# Nanobody mutants against plasmid maintenance system killer protein

The target is a bacterial plasmid maintenance system killer protein: MIQSFADQTAADLFRERNTRAARRIPRDIWRVAQRKLKALDVAARLEDLAIPAGNRLEALKGVQGGRFSIRVNDRYRVTFRWELEHAYEVSVEDYR

The starting nanobody, numbered sequentially along its chain: QWQLVESGGGLVQAGGSLRLSCTASGRTFSNSLMGWYRQTAGNEREWVAFILGSGSSGYADSVKGRFTISRDNAKNTVYLQMNSLKPEDTAVYYCARIGGFRNGRPIADYWGQGTPVTVSS

Co-folded model of the target and the binder:
């Protein structure tokens, strides 16, 4: 379950609010981004997010060490810290 | 219930290599988070490496660049390739299932029996 967001953009997308913060993310990917955020919210275990394989659940490296990501598309991902049964500091990021 | 059996431990000279294996049985191995831990006498077990079902992995700083974790889901097996071994790597090595994370570090919820590794100078 999502317990916190790293920024207003991810929060507004998750809550389906059409704000300036949400519009930092191109509208044509909103449906997919919102679906991935919902999957993150309902996941009981981190490994649930490995399905479907298209999520490409990954452990992040470097300065983002201790965080994970699931893919939105070739340019965007949902990143988060996972603790026990919950996601924290959730963000939707351009990883190019 | 998980059954984890480690093998491949033994005696090796410093600079040498060993490959540890862990065969798991259980209901959903292919998506399970797995890891390796090690324990020296009188100390708590320390995390060495983890691997996600996808193959994405993480390592403790003390082993980065020398150890590689991998998995073969068809064989229900996780491996730890240990290269450039040092006497400090001497420990009992445990395969584990990871049930969660705390501050970016994996927390095991089930353990194997352990396989001893001795690295002589």
């Amino acid at each position: 379950m999502i317990q916190s967001f790293a920024d207003q953009t991810a929060a507004d997308l998750f809550r389906e609010r059409n704000t300036r913060a949400a519009r930092r993310i191109p509208r044509d990917i909103w449906r997919v981004a919102q679906r991935k955020l919902k999957a993150l919210d309902v996941a009981a275990r981190l490994e649930d997010l490995a399905i479907p394989a298209g999520n490409r659940l990954e452990a992040l490296k470097g300065v983002q060490g201790g965080r994970f990501s699931i893919r939105v598309n070739d340019r965007y991902r949902v990143t988060f810290r996972w603790e026990l049964e919950h996601a924290y500091e959730v963000s939707v990021e351009d990883y190019r | 219930q998980w059954q984890l059996v480690e093998s491949g431990g033994g005696l090796v000279q410093a600079g040498g290599s060993l490959r540890l294996s862990c065969t798991a049985s259980g209901r959903t191995f292919s998506n399970s988070l797995m890891g390796w831990y090690r324990q020296t006498a009188g100390n708590e077990r320390e995390w060495v490496a983890f691997i996600l079902g996808s193959g994405s992995s993480g390592y403790a700083d003390s082993v980065k660049g020398r150890f590689t974790i991998s998995r073969d889901n068809a064989k229900n097996t996780v491996y730890l390739q240990m290269n450039s071994l040092k006497p400090e790597d001497t420990a009992v090595y445990y395969c584990a299932r990871i049930g969660g994370f705390r501050n970016g570090r994996p927390i095991a919820d089930y353990w194997g029996q352990g396989t001893p590794v001795t690295v002589s100078s």

All structures and outcomes here come from comparing computed models, and none has been measured.

## 1. S56N/F101Y

The template, meaning the best design so far, is at first the starting nanobody. Its S56 touches target E58 and hydrogen-bonds to the A59 backbone, while its F101 rests against target L46 and F68. Could S56N/F101Y give it a tighter hold?

No, the predicted hold is looser, and the template stays. The mutant has no reliable placement, so its contacts cannot show which mutation is responsible.

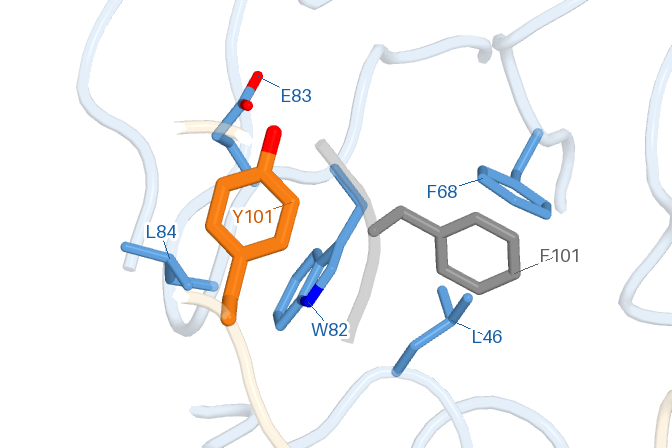
F101Y overlaid on the template pose near target L46 and F68, with the old side chain gray, the new one orange and target residues blue. Throughout, dashed lines are the polar contacts of just the one model drawn; a bond that most other predictions lack is treated as absent in the text.

## 2. F101Y

F101Y alone adds a hydroxyl to the CDR3 ring that meets target L46 and F68. Does this mutant outperform the template?

It is predicted to underperform and is dropped. No dependable pose emerges, but a likely cost is burying a polar group against two nonpolar side chains. This mutation could also account for the previous result.

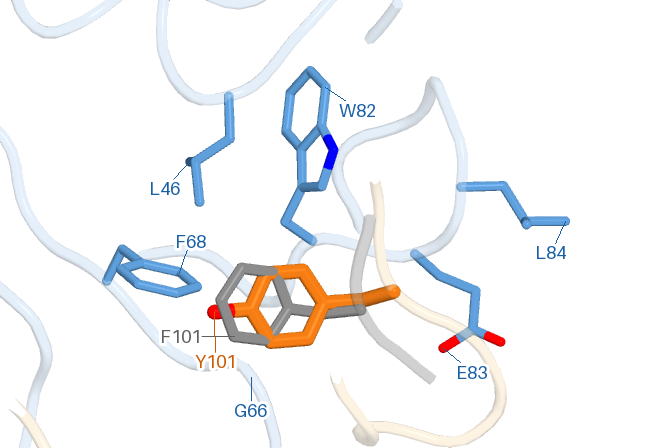
F101Y among target L46, F68, W82 and L84.

## 3. G53A/S56G/I107V

Binder G53 and I107 have no lasting target contact, whereas S56 in CDR2 engages target E58 and A59. Does G53A/S56G/I107V tend to improve or spoil binding?

It tends to spoil predicted binding, so the template stands. The pose is uncertain. Glycine lacks the hydroxyl that serine offers the target backbone, which may matter, though the other mutations could contribute.

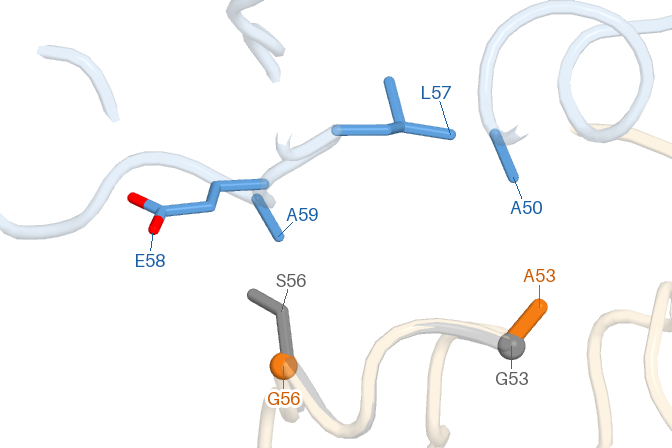
S56G and G53A overlaid on the template pose near target L57, E58 and A59.

## 4. G100S

G100 in the binder's CDR3 has no side chain and no consistent target partner. Does G100S disrupt association?

No, predicted association is strongly promoted, and this mutant becomes the template. S100 lies against target L84 and hydrogen-bonds to its backbone. Serine probably suits the site because it is small enough to approach the loop and polar enough to pair with its main chain.

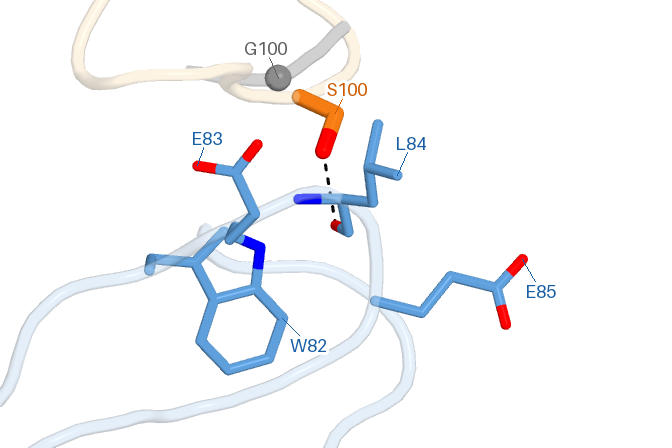
G100S beside target W82, E83, L84 and E85.

## 5. N31S/L33F

In CDR1, binder N31 grazes target E47, A50 and I51, and the backbone of binder L33 hydrogen-bonds to E47. Does N31S/L33F gain or lose affinity?

It loses predicted affinity and is set aside. S31 keeps only a faint contact with target E47, while F33 presses on target L46 and E47. The shorter serine may give up useful reach, or the rigid ring may fit this helical surface poorly.

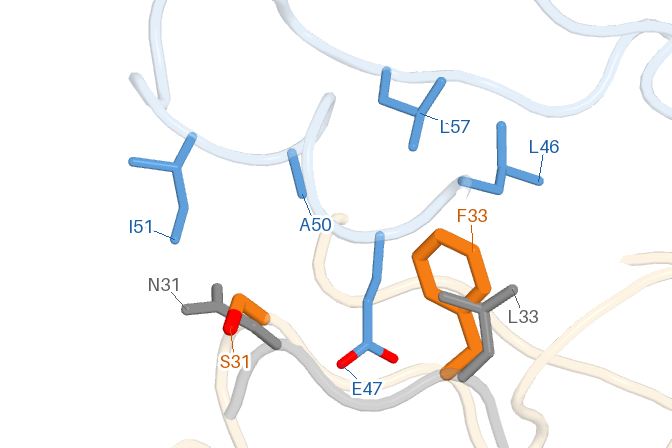
L33F and N31S near target L46, E47, A50 and I51.

## 6. L33H/R97Y/R102K

Binder L33 bonds to target E47 through its backbone. Binder R97 forms a salt bridge with E47 but sits near the target's like-charged R45, and binder R102 leans on target L84. Is it fair to say that L33H/R97Y/R102K beats the template?

No, it falls far short in the prediction and is discarded. No trustworthy pose is found. Removing the salt bridge may cost more than easing the repulsion gains, though that change is not isolated.

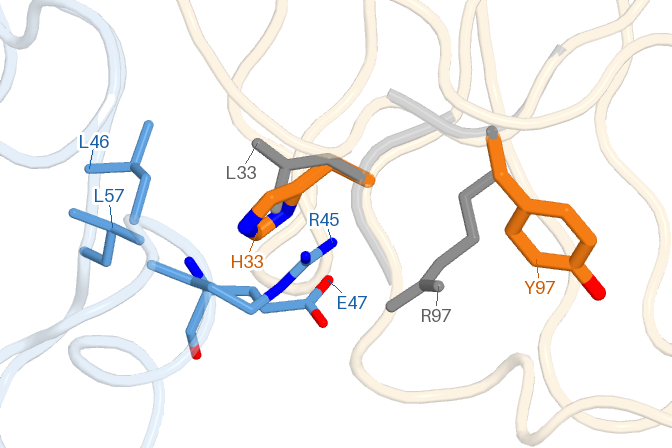
L33H and R97Y overlaid on the template pose near target R45, L46 and E47.

## 7. N103Y

Binder N103 in CDR3 uses its backbone to hydrogen-bond with target E83. Would N103Y help or harm binding?

It seems to do neither in the model, so the template keeps N103. Y103 makes the same bond, and a contact made by the main chain plausibly depends little on the side chain.

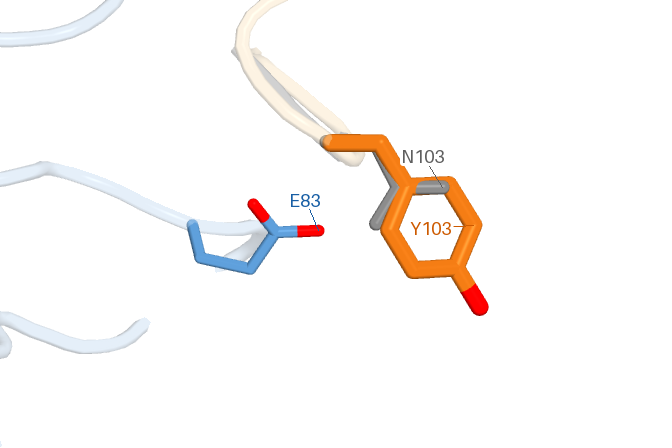
N103Y beside target E83.

## 8. R102F

Binder R102 lies against target L84. Does R102F disrupt association?

Yes, modelled association suffers, and R102 is retained. F102 finds no stable contact, even though a hydrophobic ring might seem a natural partner for leucine. Arginine's long, flexible chain may reach L84 in a way the ring cannot.

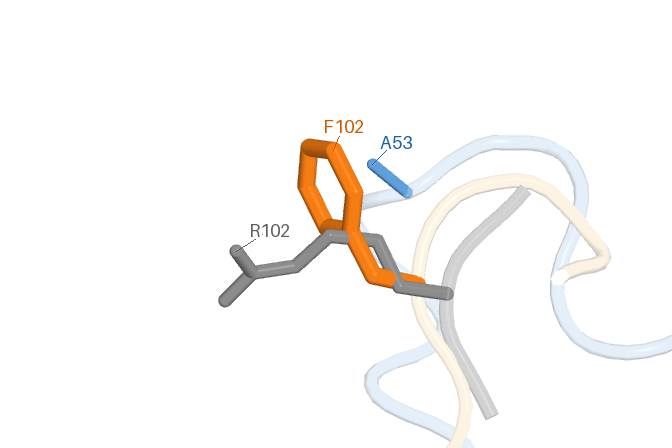
R102F near target A53, with the earlier binder laid onto the mutant's pose.

## 9. N31E/F50R

Binder N31 brushes target E47, A50 and I51, while binder F50 in CDR2 covers target A59. Is affinity gained or lost with N31E/F50R?

Much predicted affinity is lost, leaving the template unchanged. The mutant cannot be placed with confidence. Both mutations bring charge to largely nonpolar contacts, and E31 might also repel target E47.

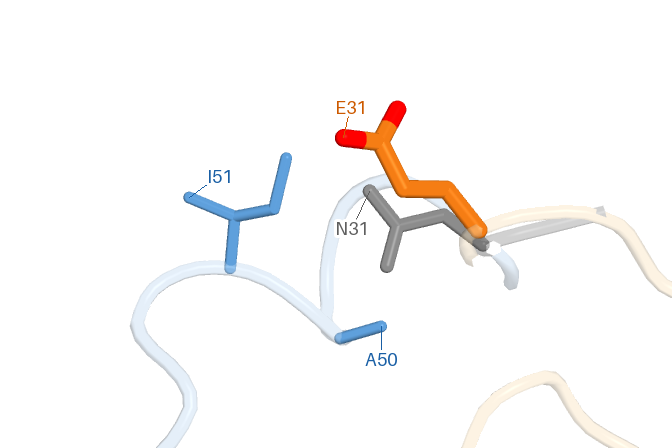
N31E overlaid on the template pose near target A50 and I51.

## 10. N31W/L33R/S100W

Binder N31 and L33 meet the target around E47, and binder S100 bonds to the target's L84 backbone. Could the larger side chains of N31W/L33R/S100W tighten the hold?

No, the computed hold is far looser, and none is kept. Without a settled pose, crowding is only a plausible explanation. W100 also removes the small hydroxyl-bearing side chain that helped in mutant 4.

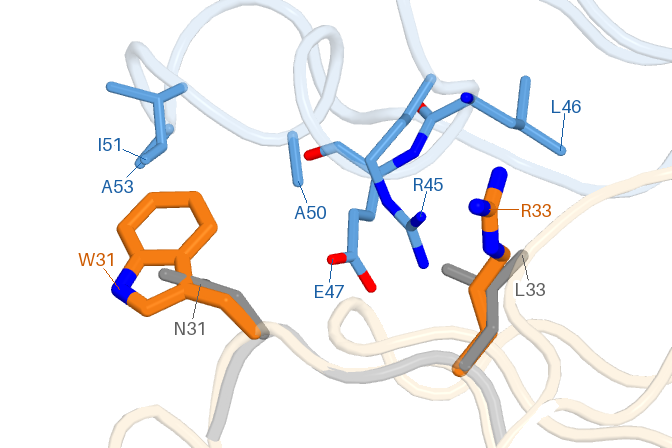
N31W and L33R overlaid on the template pose near target R45, E47 and I51.

## 11. S32D/N103G

Binder S32 lightly contacts target E47, and the backbone of binder N103 bonds to target E83. Does S32D/N103G outperform the template?

No, it is predicted to do far worse and is dropped. Its binding geometry is unresolved. Aspartate may repel E47, while glycine may make CDR3 too flexible to present its backbone well.

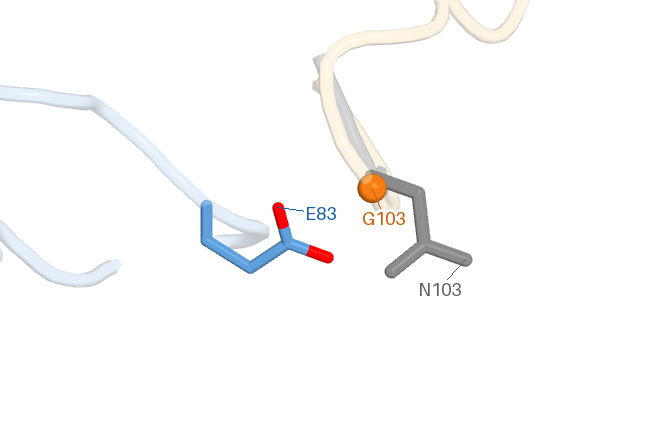
N103G beside target E83.

## 12. L33M/S54G/G99S

Binder L33 has its backbone bond to target E47, binder S54 hydrogen-bonds to the target's L57 backbone, and binder G99 has no regular partner. Does L33M/S54G/G99S improve or spoil binding?

It greatly improves predicted binding, and all three mutations enter the template. M33 nestles against target L46 and E47, while G54 and S99 make no persistent contact. Methionine's pliable, nonpolar chain is a plausible source of the gain, but the other mutations could help by reshaping their loops.

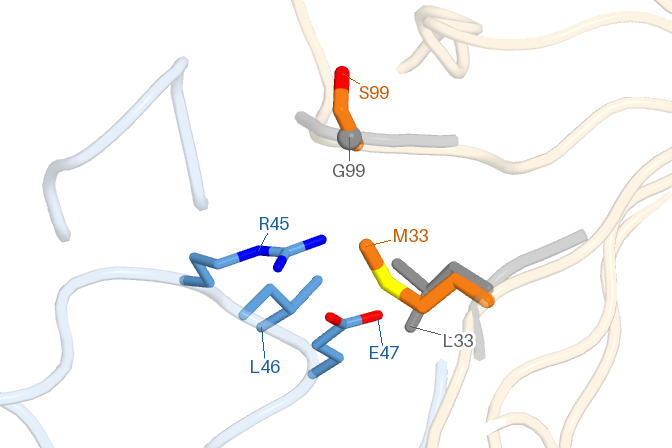
L33M and G99S near target R45, L46 and E47.

## 13. S32F/F50L/L52H

Binder S32 skims target E47, binder F50 touches target A59, and binder L52 sits among target L57, E58, A59 and F68. Does S32F/F50L/L52H disrupt association?

Yes, severely in the model, and the template stays. No convincing pose remains. A polar histidine and a smaller residue at 50 may weaken CDR2's hydrophobic packing, and F32 may be too bulky.

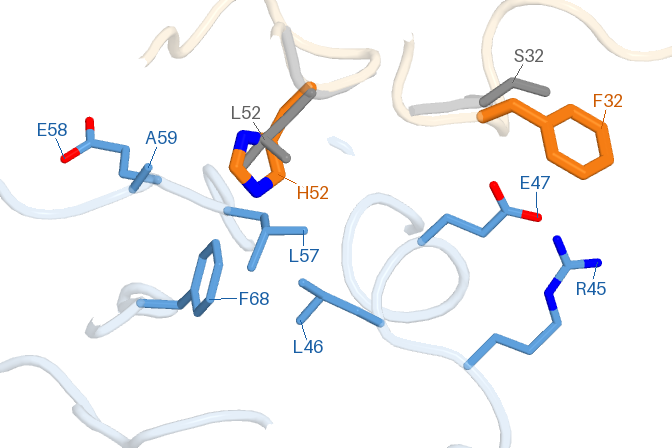
L52H and S32F overlaid on the template pose near target E47, L57 and F68.

## 14. M33Y/L52Y/S57W

Binder M33 contacts target L46 and E47, and binder L52 occupies the patch around target F68. The backbone of binder S57 bonds to target K61. Does M33Y/L52Y/S57W gain or lose affinity?

It loses a great deal of predicted affinity and is rejected. The placement is unreliable, but large aromatic rings may overfill sites that accommodate slimmer side chains.

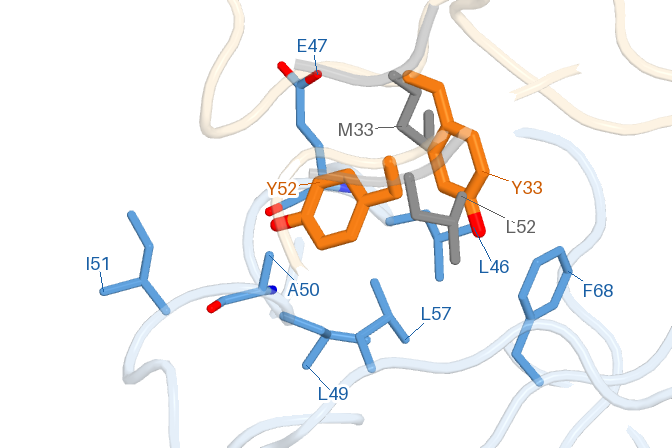
L52Y and M33Y overlaid on the template pose near target L46, E47, L57 and F68.

## 15. N31H/L52M/S56H

Binder N31 now rests on target I51, while binder L52 and S56 share target E58 and A59. Could N31H/L52M/S56H give a firmer hold?

No, the expected hold is much weaker, so the template is unchanged. The model offers no clear pose. Methionine stays nonpolar but lacks leucine's branched shape, and histidine may be unable to copy serine's close bond to the A59 backbone.

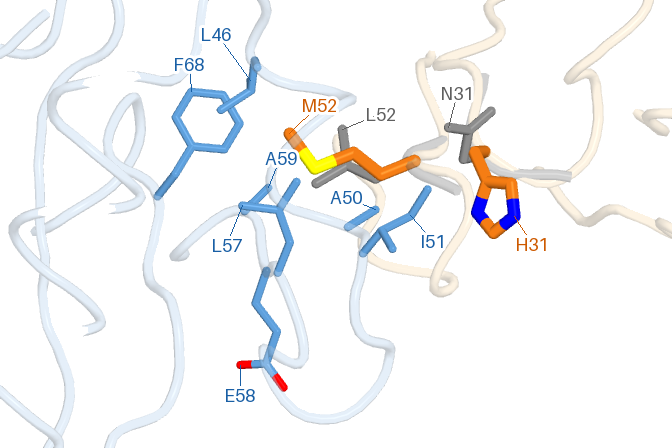
L52M and N31H overlaid on the template pose near target I51, L57, A59 and F68.

## 16. S32G/S100H

Binder S32 just reaches target E47. Binder S100 now hydrogen-bonds to target W82 as well as the L84 backbone. Is S32G/S100H a better performer than the template?

No, its predicted performance is far poorer, and it is not kept. Its contacts are uncertain. Histidine, like tryptophan earlier, may be too large for serine's niche, although neither is tested alone and G32 could loosen CDR1.

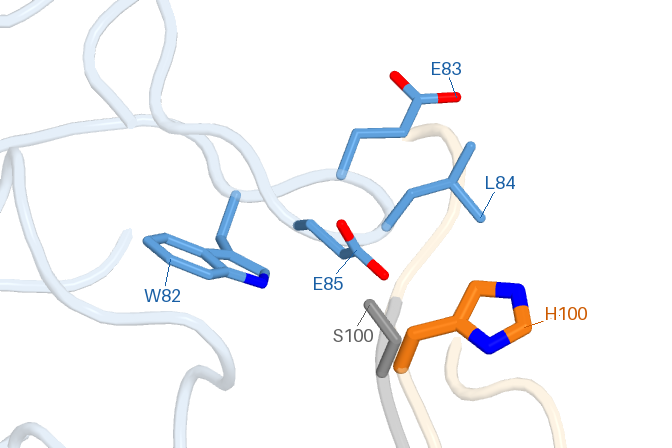
S100H beside target W82, E83, L84 and E85.

## 17. S32N/F101M/I107L

Binder S32 and I107 make glancing contact with target E47 and L84, respectively. Binder F101 lies on target L46 and F68 and shares a main-chain hydrogen bond with L84. Would S32N/F101M/I107L improve or spoil binding?

It badly spoils computed binding, and the template stands. No firm pose is obtained. Methionine could keep the backbone bond, so loss of the flat aromatic ring is a reasonable suspect, though not an isolated one.

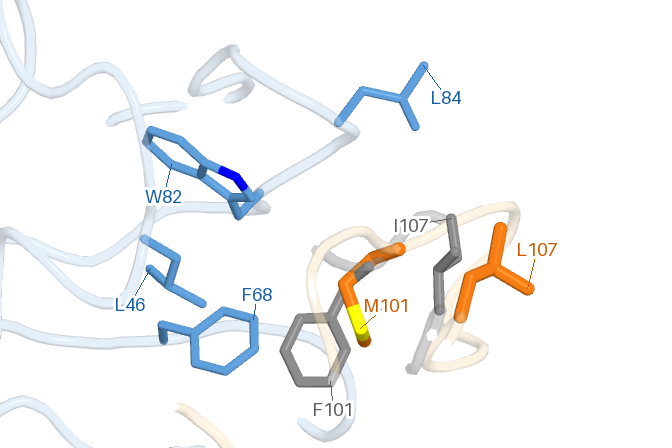
F101M and I107L overlaid on the template pose near target L46, F68, W82 and L84.

## 18. G54N

Binder G54 in CDR2 has no sustained contact with the target. Does G54N disturb association?

No, predicted association is essentially unaffected, and G54 stays. N54 hydrogen-bonds to the target's L57 backbone, but binder N31 loses its packing with target I51, and binder L52 loses that with target E58 and A59. The gain and losses may cancel.

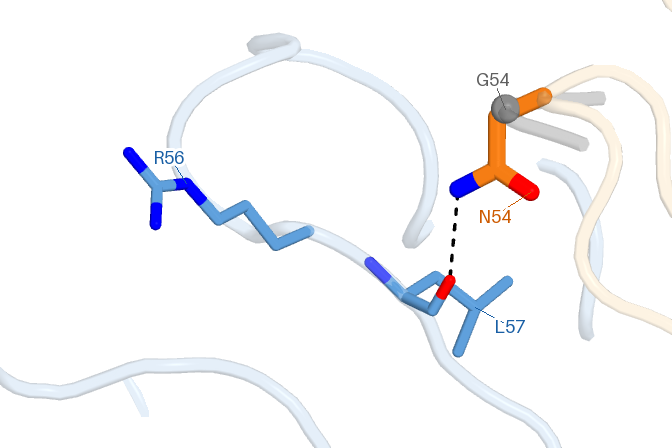
G54N beside target R56 and L57.

## 19. N31I/M33I

Binder N31 touches target I51, and binder M33 lies against target L46 and E47. Does N31I/M33I gain or lose affinity?

It gains predicted affinity and becomes the template. I31 contacts both A50 and I51 of the target, while I33 keeps methionine's partners. A nonpolar residue at 31 probably matches this patch better than an amide, although either mutation could supply the gain.

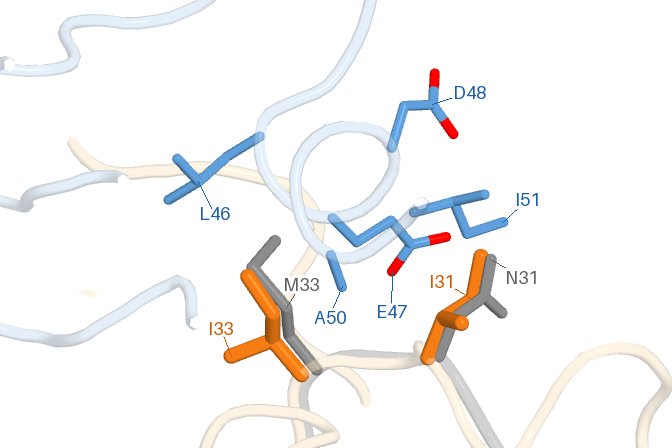
N31I and M33I near target L46, E47, A50 and I51.

## What this target wants from a binder

The best design overall carries N31I/L33I/S54G/G99S/G100S and has a confidently modelled interface. It is predicted to bind far better than the start.

Its sequence is: QWQLVESGGGLVQAGGSLRLSCTASGRTFSISIMGWYRQTAGNEREWVAFILGGGSSGYADSVKGRFTISRDNAKNTVYLQMNSLKPEDTAVYYCARISSFRNGRPIADYWGQGTPVTVSS

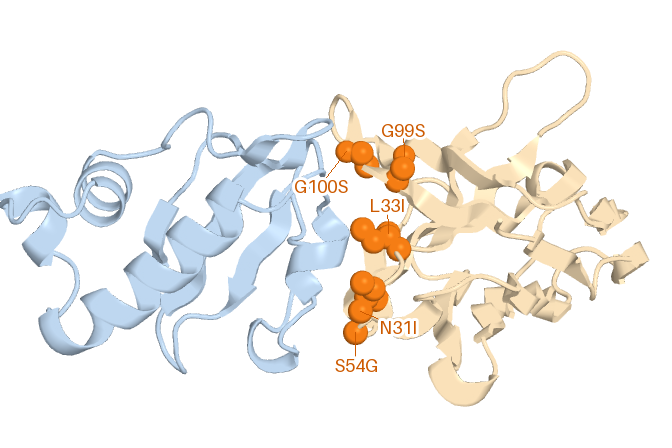
The final complex, with the target pale blue, the binder pale orange and side chains that differ from the start as orange spheres.

In the binder's CDR3, the predictions favor a small hydrogen-bonding serine at 100 for target W82 and L84, phenylalanine at 101 for target L46 and F68, and arginine over phenylalanine at 102 beside L84. Single mutations support each of these choices. Position 103 reaches target E83 through its backbone and tolerates tyrosine.

The evidence for the other loops comes mostly from combined mutations. In CDR1, the predictions favor aliphatic side chains at 31, against target A50 and I51, and at 33, against target L46 and E47. In CDR2, they favor keeping hydrophobic F50 and L52 and small, polar S56 along the target's L57 to A59 loop, while a hydrogen bond from binder position 54 appears dispensable.

The predictions argue against a hydroxyl on the ring at binder position 101 and, less directly, against aromatic rings at 33, 52 or 100, acidic residues near target E47, and new charges on the nonpolar contacts.